Client: The target is the CRISPR-associated endoribonuclease Cas2 from Pseudomonadota, with this sequence: MPLYVISYDLRAPNKDYQPLWDEMDRLGGHKPLQSVYFLNVNTAKAATLREHLAKFIDDNDQLIVVPFDDRPAHQKANSGTNDWINSNL

The starting design is a 93-residue minibinder: MTKPEKEALAAGGEIQKALNKLYSEISEAEPSEEKVKEFRKNLKKIENMIKDAKKEAKKHGLKEPVFYSIEDFERRIKKIKKKIEEFEKKAKQ

Modelled complex:
Amino acid sequence: MPLYVISYDLRAPNKDYQPLWDEMDRLGGHKPLQSVYFLNVNTAKAATLREHLAKFIDDNDQLIVVPFDDRPAHQKANSGTNDWINSNL
Amino acid sequence: MTKPEKEALAAGGEIQKALNKLYSEISEAEPSEEKVKEFRKNLKKIENMIKDAKKEAKKHGLKEPVFYSIEDFERRIKKIKKKIEEFEKKAKQ
């Protein structure tokens, strides 16, 4: 079962994105970097996760969903990133 | 999603967050016998949450919580058990 890395560019200045942040938190996500989340979600298809997250963003927003199953390398990632990887990988 | 599926997703999310939190707490704590007892109590609570989630899924004809895997939760429980054992050995040194 892969883990997912999510990257986004949110471009709707008048949209309230709090529902997106609440959903990422509800899914147990971790932010290793600005505009990036790690998620542990039980689906084999990145498209399924993308379709789910698309409900919380604007039509003009950008979103990419990438599966991973090897340990990601990082430099100066946010506090807790290694703990999240070690717990979820 | 149906109402039982939304509830199962919420329960799975709470289990996920509890597993993440317990793992981090063990990593950050100074070794002590008092903390070992606390961590084992918290692990038992998570095991009960998983047991309840399995029961509710079966009751509603769901195979597993939507977006979460019981197999993955059990795998992560085993990791935490091993981590507590290593923590306890340090507490006794």

Consultant: Every structure and outcome here is computed, not measured, with each effect judged by comparing predicted interfaces.

Client: Would you expect the Q16->D + Y68->L + K79->E variant to bind less well than the starting design?

Consultant: Yes, far weaker binding is predicted, so the start remains the incumbent. In it, the binder's Q16 in helix 1 hydrogen-bonds to the backbone of target N40, Y68 in the loop makes a backbone hydrogen bond to target N42, and K79 in helix 3 bonds to the backbone of target N86 and L89. The variant has no reliable placement, and the blame cannot be divided.

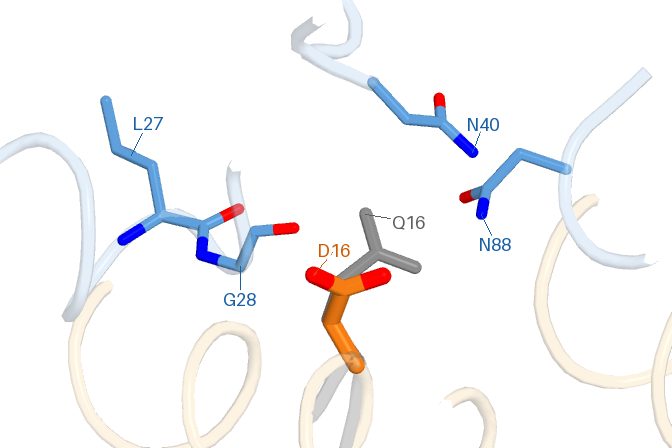
Q16->D laid onto the earlier pose near target G28 and N40, with the old side chain gray, the new one orange and target residues blue. Here and below, any dashes link polar atoms that lie close in one sampled model; only those that persist from model to model count as bonds in the text.

Client: Does F67->T + R75->L do anything to binding?

Consultant: Yes, it greatly weakens predicted binding. The loop's F67 lies against target V41 and H52 and pairs backbones with target N42. Threonine touches target L27 instead, while the binder's P65 and V66 take over bonding to N42, suggesting the loop slips. In helix 3, leucine cannot replace R75's hydrogen bonds to the backbone of target N88 and L89.

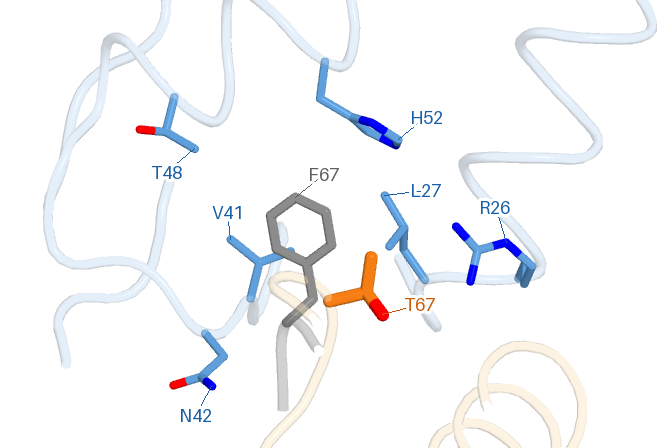
F67->T among target L27, V41, N42 and H52.

Client: What is your best estimate for K17->E + Y23->E + R75->E: is predicted binding stronger, weaker or preserved?

Consultant: Much weaker, by this estimate, with no dependable pose. In helix 1, K17 forms a salt bridge with target D25, and Y23 rests on target N86 and S87. Glutamates there and at 75 may be repelled by nearby acidic groups on the target.

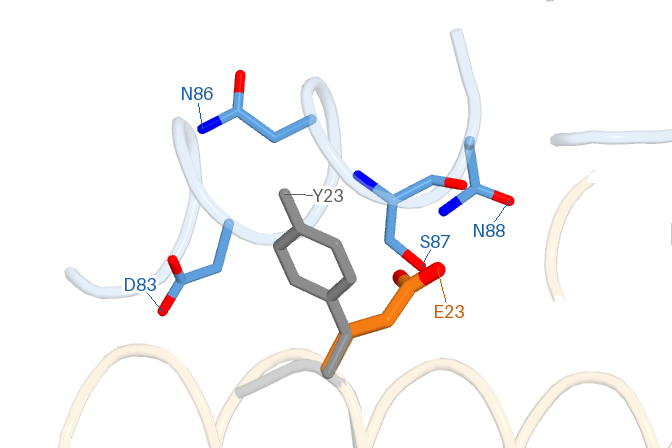
Y23->E laid onto the earlier pose beside target D83, N86 and S87.

Client: Does the A10->E + Y68->F + K81->E variant lose affinity?

Consultant: No, it gains predicted affinity and becomes the incumbent. A10 in helix 1 has no lasting contact, whereas E10 forms a salt bridge with target R26. F68, lacking tyrosine's hydroxyl, settles against the hydrophobic target L27. Position 81 in helix 3 stays off the interface. The first two are plausible contributors, but neither is isolated.

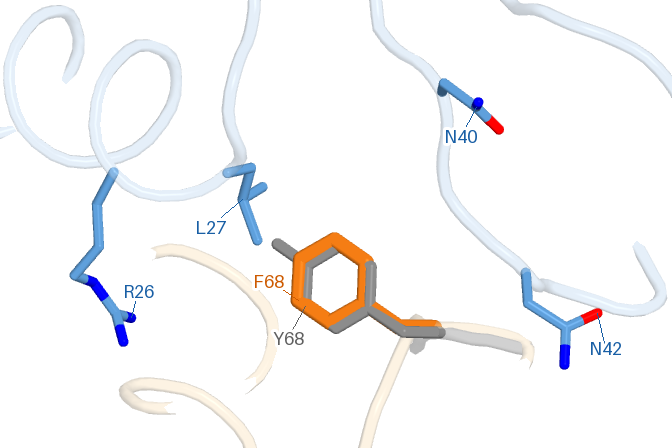
Y68->F near target L27 and N42.

Client: Would K17->D + R75->N disrupt binding?

Consultant: Yes, severely, in the prediction. K17 only grazes target D25, R26 and G28 in the incumbent, and aspartate loses even that. Asparagine seems too short to reach R75's backbone partners, target N88 and L89. The salt bridge from binder E10 also disappears.

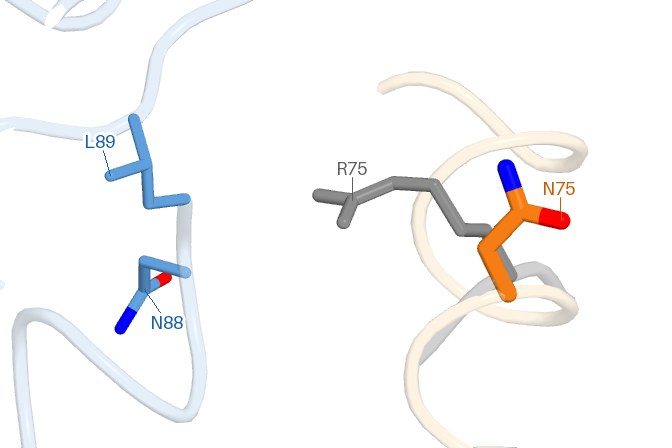
R75->N beside target N88 and L89.

Client: Should we expect R75->M alone to bind less well than the incumbent?

Consultant: Yes, weaker binding is predicted. Methionine is long but cannot donate side-chain hydrogen bonds, and it makes no stable contact where arginine holds target N88 and L89. Binder E10 also loses its bridge, and R76 its packing on target N88. Length alone apparently isn't enough.

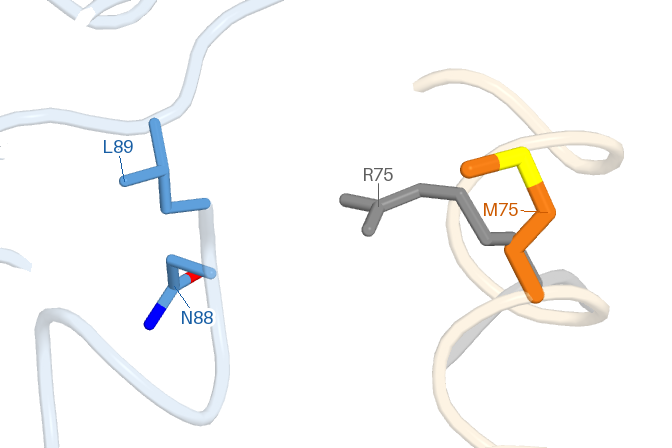
R75->M beside target N88 and L89.

Client: Does E64->Q + F68->G + R76->K have any effect?

Consultant: Yes, predicted binding falls sharply, and no trustworthy pose emerges. The loop's E64 only brushes target N42, but glycine removes the ring lying on target L27 and may loosen the loop. In helix 3, R76 hydrogen-bonds to target S87 and N88, a network lysine might not reproduce despite its charge.

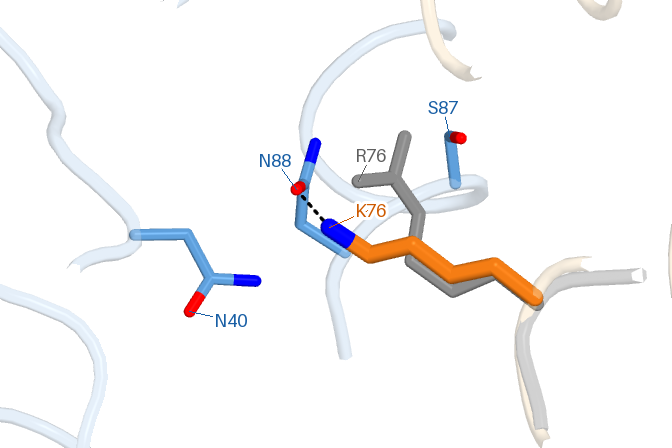
R76->K near target N40, S87 and N88.

Client: By your estimate, does E28->A strengthen, weaken or preserve binding?

Consultant: It preserves it, by this estimate, and the incumbent stays. E28 in helix 1 sits near the like-charged target D83, while alanine makes no regular contact. Any repulsion there seems to cost little.

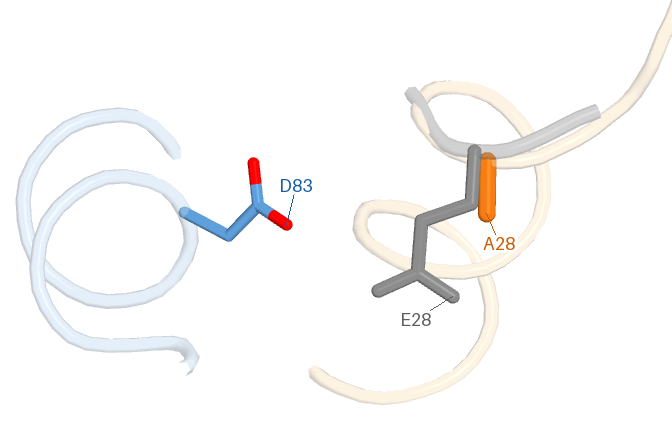
E28->A near target D83.

Client: Is affinity lost with L19->N + F67->T?

Consultant: Yes, predicted affinity drops. Position 19 in helix 1 just skims target S87 either way. T67 keeps the backbone pairing with target N42 but loses the ring's contact with target T43 and H52. That missing bulk is a likely cause, though L19->N could contribute.

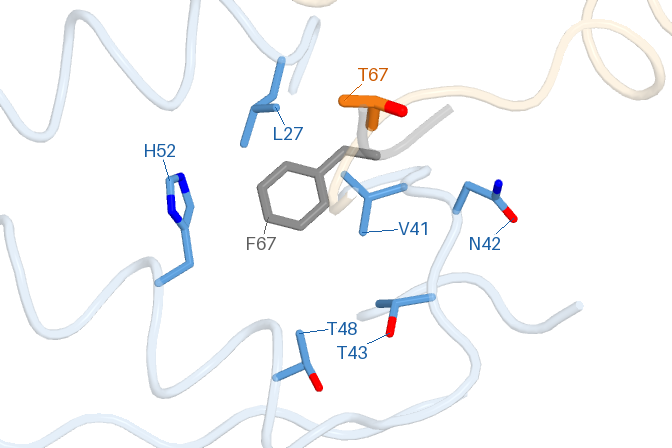
F67->T near target N42, T43 and H52.

Client: Would Y23->N + F68->Q disturb binding?

Consultant: Yes, the predicted disruption is large, leaving no credible pose. Y23 covers target D83, N86 and S87, and F68 covers target L27. Smaller polar amides probably cannot replace those broad aromatic surfaces, though their separate costs are unknown.

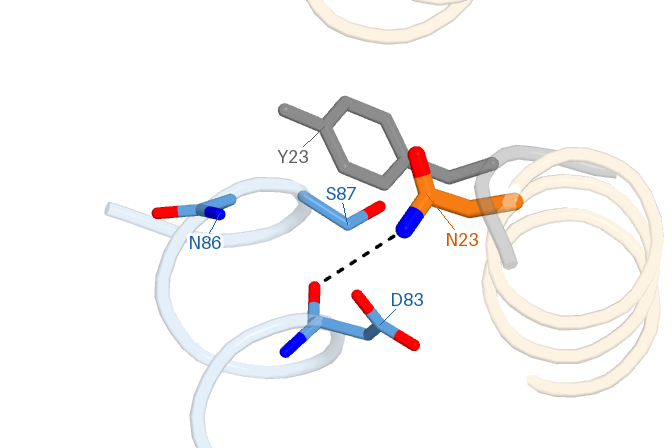
Y23->N near target D83, N86 and S87.

Client: Is the R76->H variant predicted to bind less well than the incumbent?

Consultant: Yes, far weaker binding is predicted. Arginine bonds to both backbone and side chain of target S87, and bonds to and rests on target N88. With histidine, which is shorter and mostly uncharged, the binder's placement becomes uncertain. This single change points to a need for arginine's reach, charge or multiple donors.

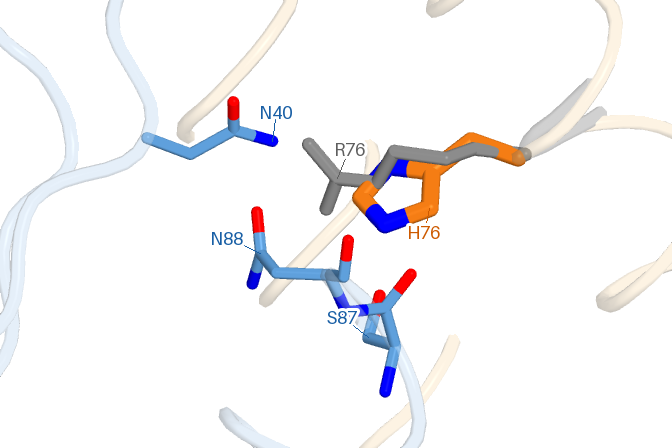
R76->H laid onto the earlier pose near target S87 and N88.

Client: Does D72->N do anything at all?

Consultant: Yes, it weakens modelled binding. Both residues at this helix 3 position touch target M1 and hydrogen-bond to target N40, so the direct contacts don't explain it. Binder R75 does lose its bond to the backbone of target N88; perhaps the aspartate's charge helps position that arginine.

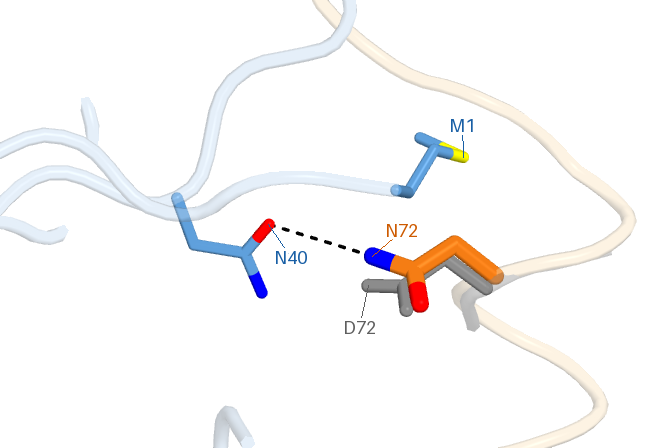
D72->N beside target M1 and N40.

Client: Could you estimate whether L9->Q strengthens, weakens or preserves binding?

Consultant: Binding is estimated to be preserved, and the change is not kept. L9 in helix 1 leans on target R26, whereas glutamine makes a backbone hydrogen bond with it. Binder E10 loses its salt bridge while K17 regains one with target D25, so the exchanges may cancel.

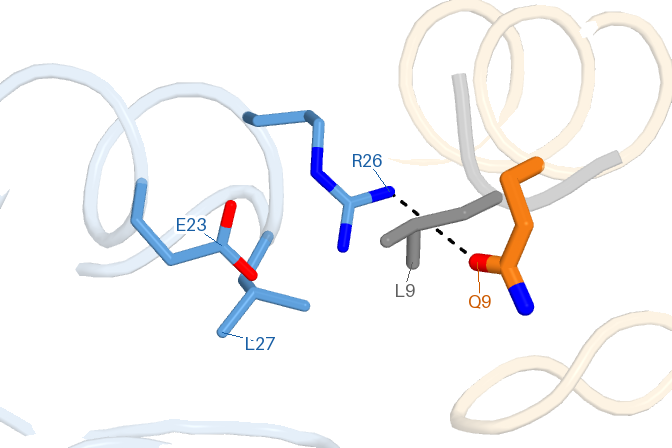
L9->Q near target R26 and L27.

Client: Does the K6->E variant lose affinity?

Consultant: No, predicted affinity rises, making this the new incumbent. K6 in helix 1 has no persistent contact, but E6 joins E10 in pairing with target R26. Reversing the charge plausibly suits that arginine. In the binder's loop, E64 also gains a hydrogen bond to target N42, and F67 reaches target L27.

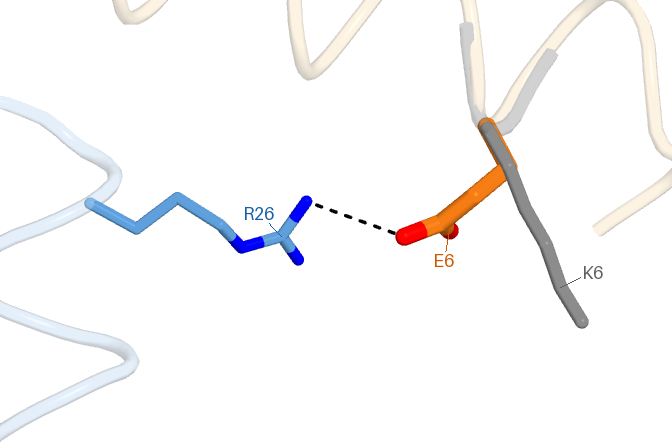
K6->E beside target R26.

Client: Would R76->I disrupt binding?

Consultant: Yes, the model shows heavy disruption. Isoleucine has no side-chain donors, so the bonds to target S87 and N88 vanish, leaving a faint touch on target N40. Binder Q16, E64 and S69 lose contacts too, suggesting that R76 steadies the wider interface.

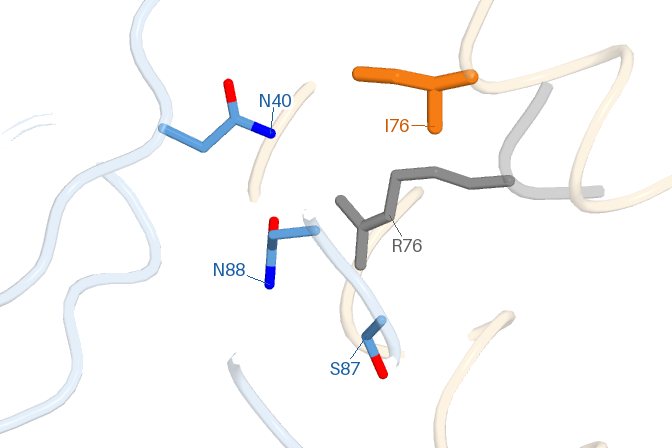
R76->I near target N40, S87 and N88.

Client: Would you expect K17->N + V66->P to bind less well than the incumbent?

Consultant: No, better binding is expected, and both changes are carried forward. Where K17 makes only glancing contact, N17 hydrogen-bonds to the backbone of target D25 and R26, a good job for a short amide. Position 66 stays clear of the target, though proline may stiffen the loop. Either change could be responsible.

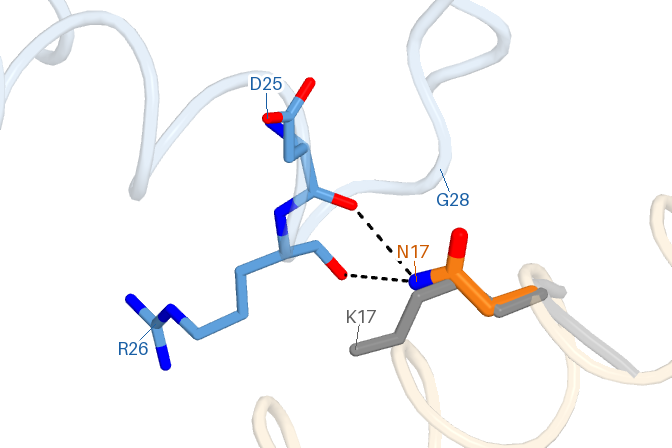
K17->N beside target D25, R26 and G28.

Client: Does F68->L + R76->H + K79->N affect binding?

Consultant: Yes, it is predicted to weaken it greatly. L68 only grazes target L27, and neighboring binder F67 loses target L27 and T43. N79 gives up lysine's bonds to the backbone of target N86 and L89. H76 does keep hydrogen bonds to target S87 and N88 here, so histidine can reach them; its poor showing alone may owe more to charge or geometry.

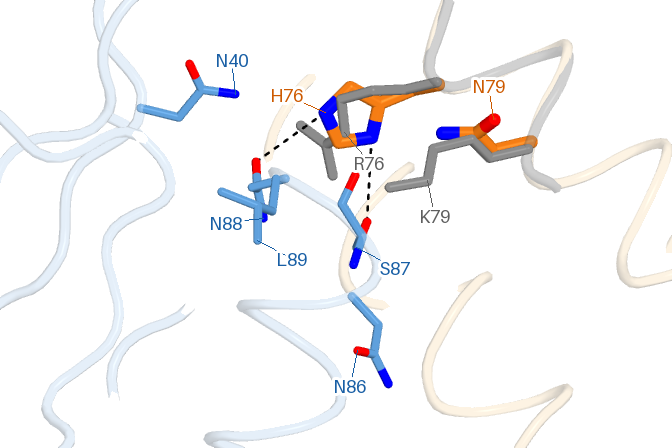
R76->H and K79->N near target N86, S87, N88 and L89.

Client: And your best estimate for E64->Y + S69->A + R76->Y?

Consultant: It weakens binding greatly, by this estimate, with no convincing pose. In the incumbent's loop, E64 bonds to target N42, and S69 nestles against target M1 and N42. Those residues may matter, but the other replacements of R76 make its loss the leading suspect.

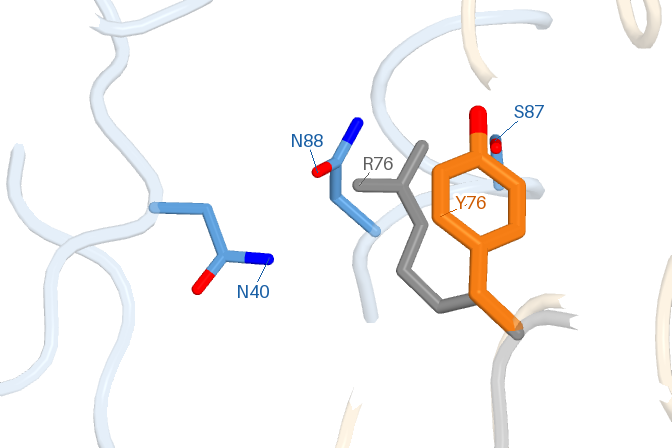
R76->Y laid onto the earlier pose near target S87 and N88.

Client: Does E6->A cost affinity?

Consultant: No, predicted affinity is preserved, and the incumbent stays. Alanine gives up the salt bridge with target R26 at no evident cost. The earlier gain may therefore have come from removing lysine's positive charge, or the present design may simply need that bridge less.

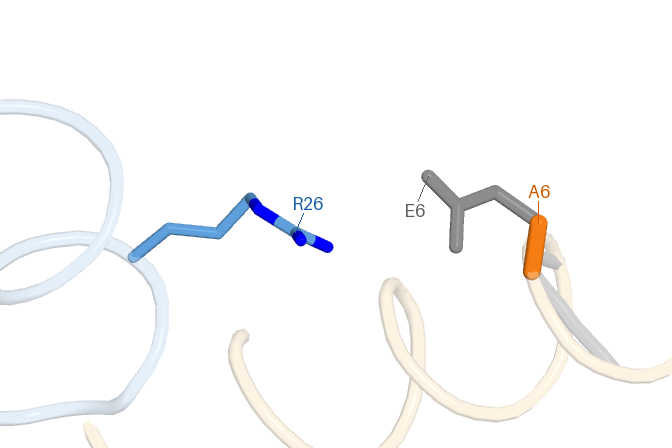
E6->A beside target R26.

Client: Which design comes out best overall?

Consultant: The one carrying K6->E + A10->E + K17->N + V66->P + Y68->F + K81->E. It is predicted to bind far better than the start, with a confidently modelled interface. Its sequence is: MTKPEEEALEAGGEIQNALNKLYSEISEAEPSEEKVKEFRKNLKKIENMIKDAKKEAKKHGLKEPPFFSIEDFERRIKKIEKKIEEFEKKAKQ

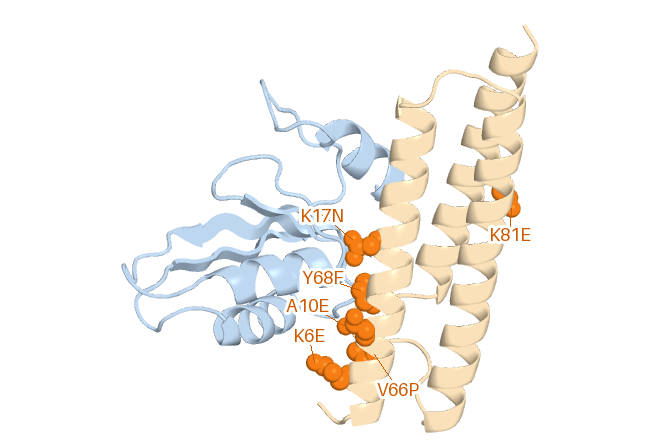
The final complex, with the target pale blue, the binder pale orange and side chains that differ from the start as orange spheres.

Client: What does this target want from a binder?

Consultant: The predictions favor long, positively charged hydrogen-bond donors facing the target's C-terminal stretch, N86 to L89. Binder R76 and R75 have the clearest support, since each suffers when replaced alone. K79 bonds there too, but is only changed in combination. Nearby, D72 is preferred over its neutral amide.

They also favor aromatic rings: binder F67 and F68 against the target patch of L27, V41, T43 and H52, with the loop's backbone bonded to target N42, and binder Y23 over target D83, N86 and S87. That evidence comes from combined changes.

Along helix 1, the favored design has amides at 16, 17 and 20 bonding to target backbone, and glutamates at 6 and 10 facing target R26, although alanine serves as well at 6. Positions 9 and 28 tolerate the changes tried. What the predictions disfavor is lysine at 6, shrinking the aromatic rings, neutralizing D72 and, above all, giving up either arginine at 75 or 76.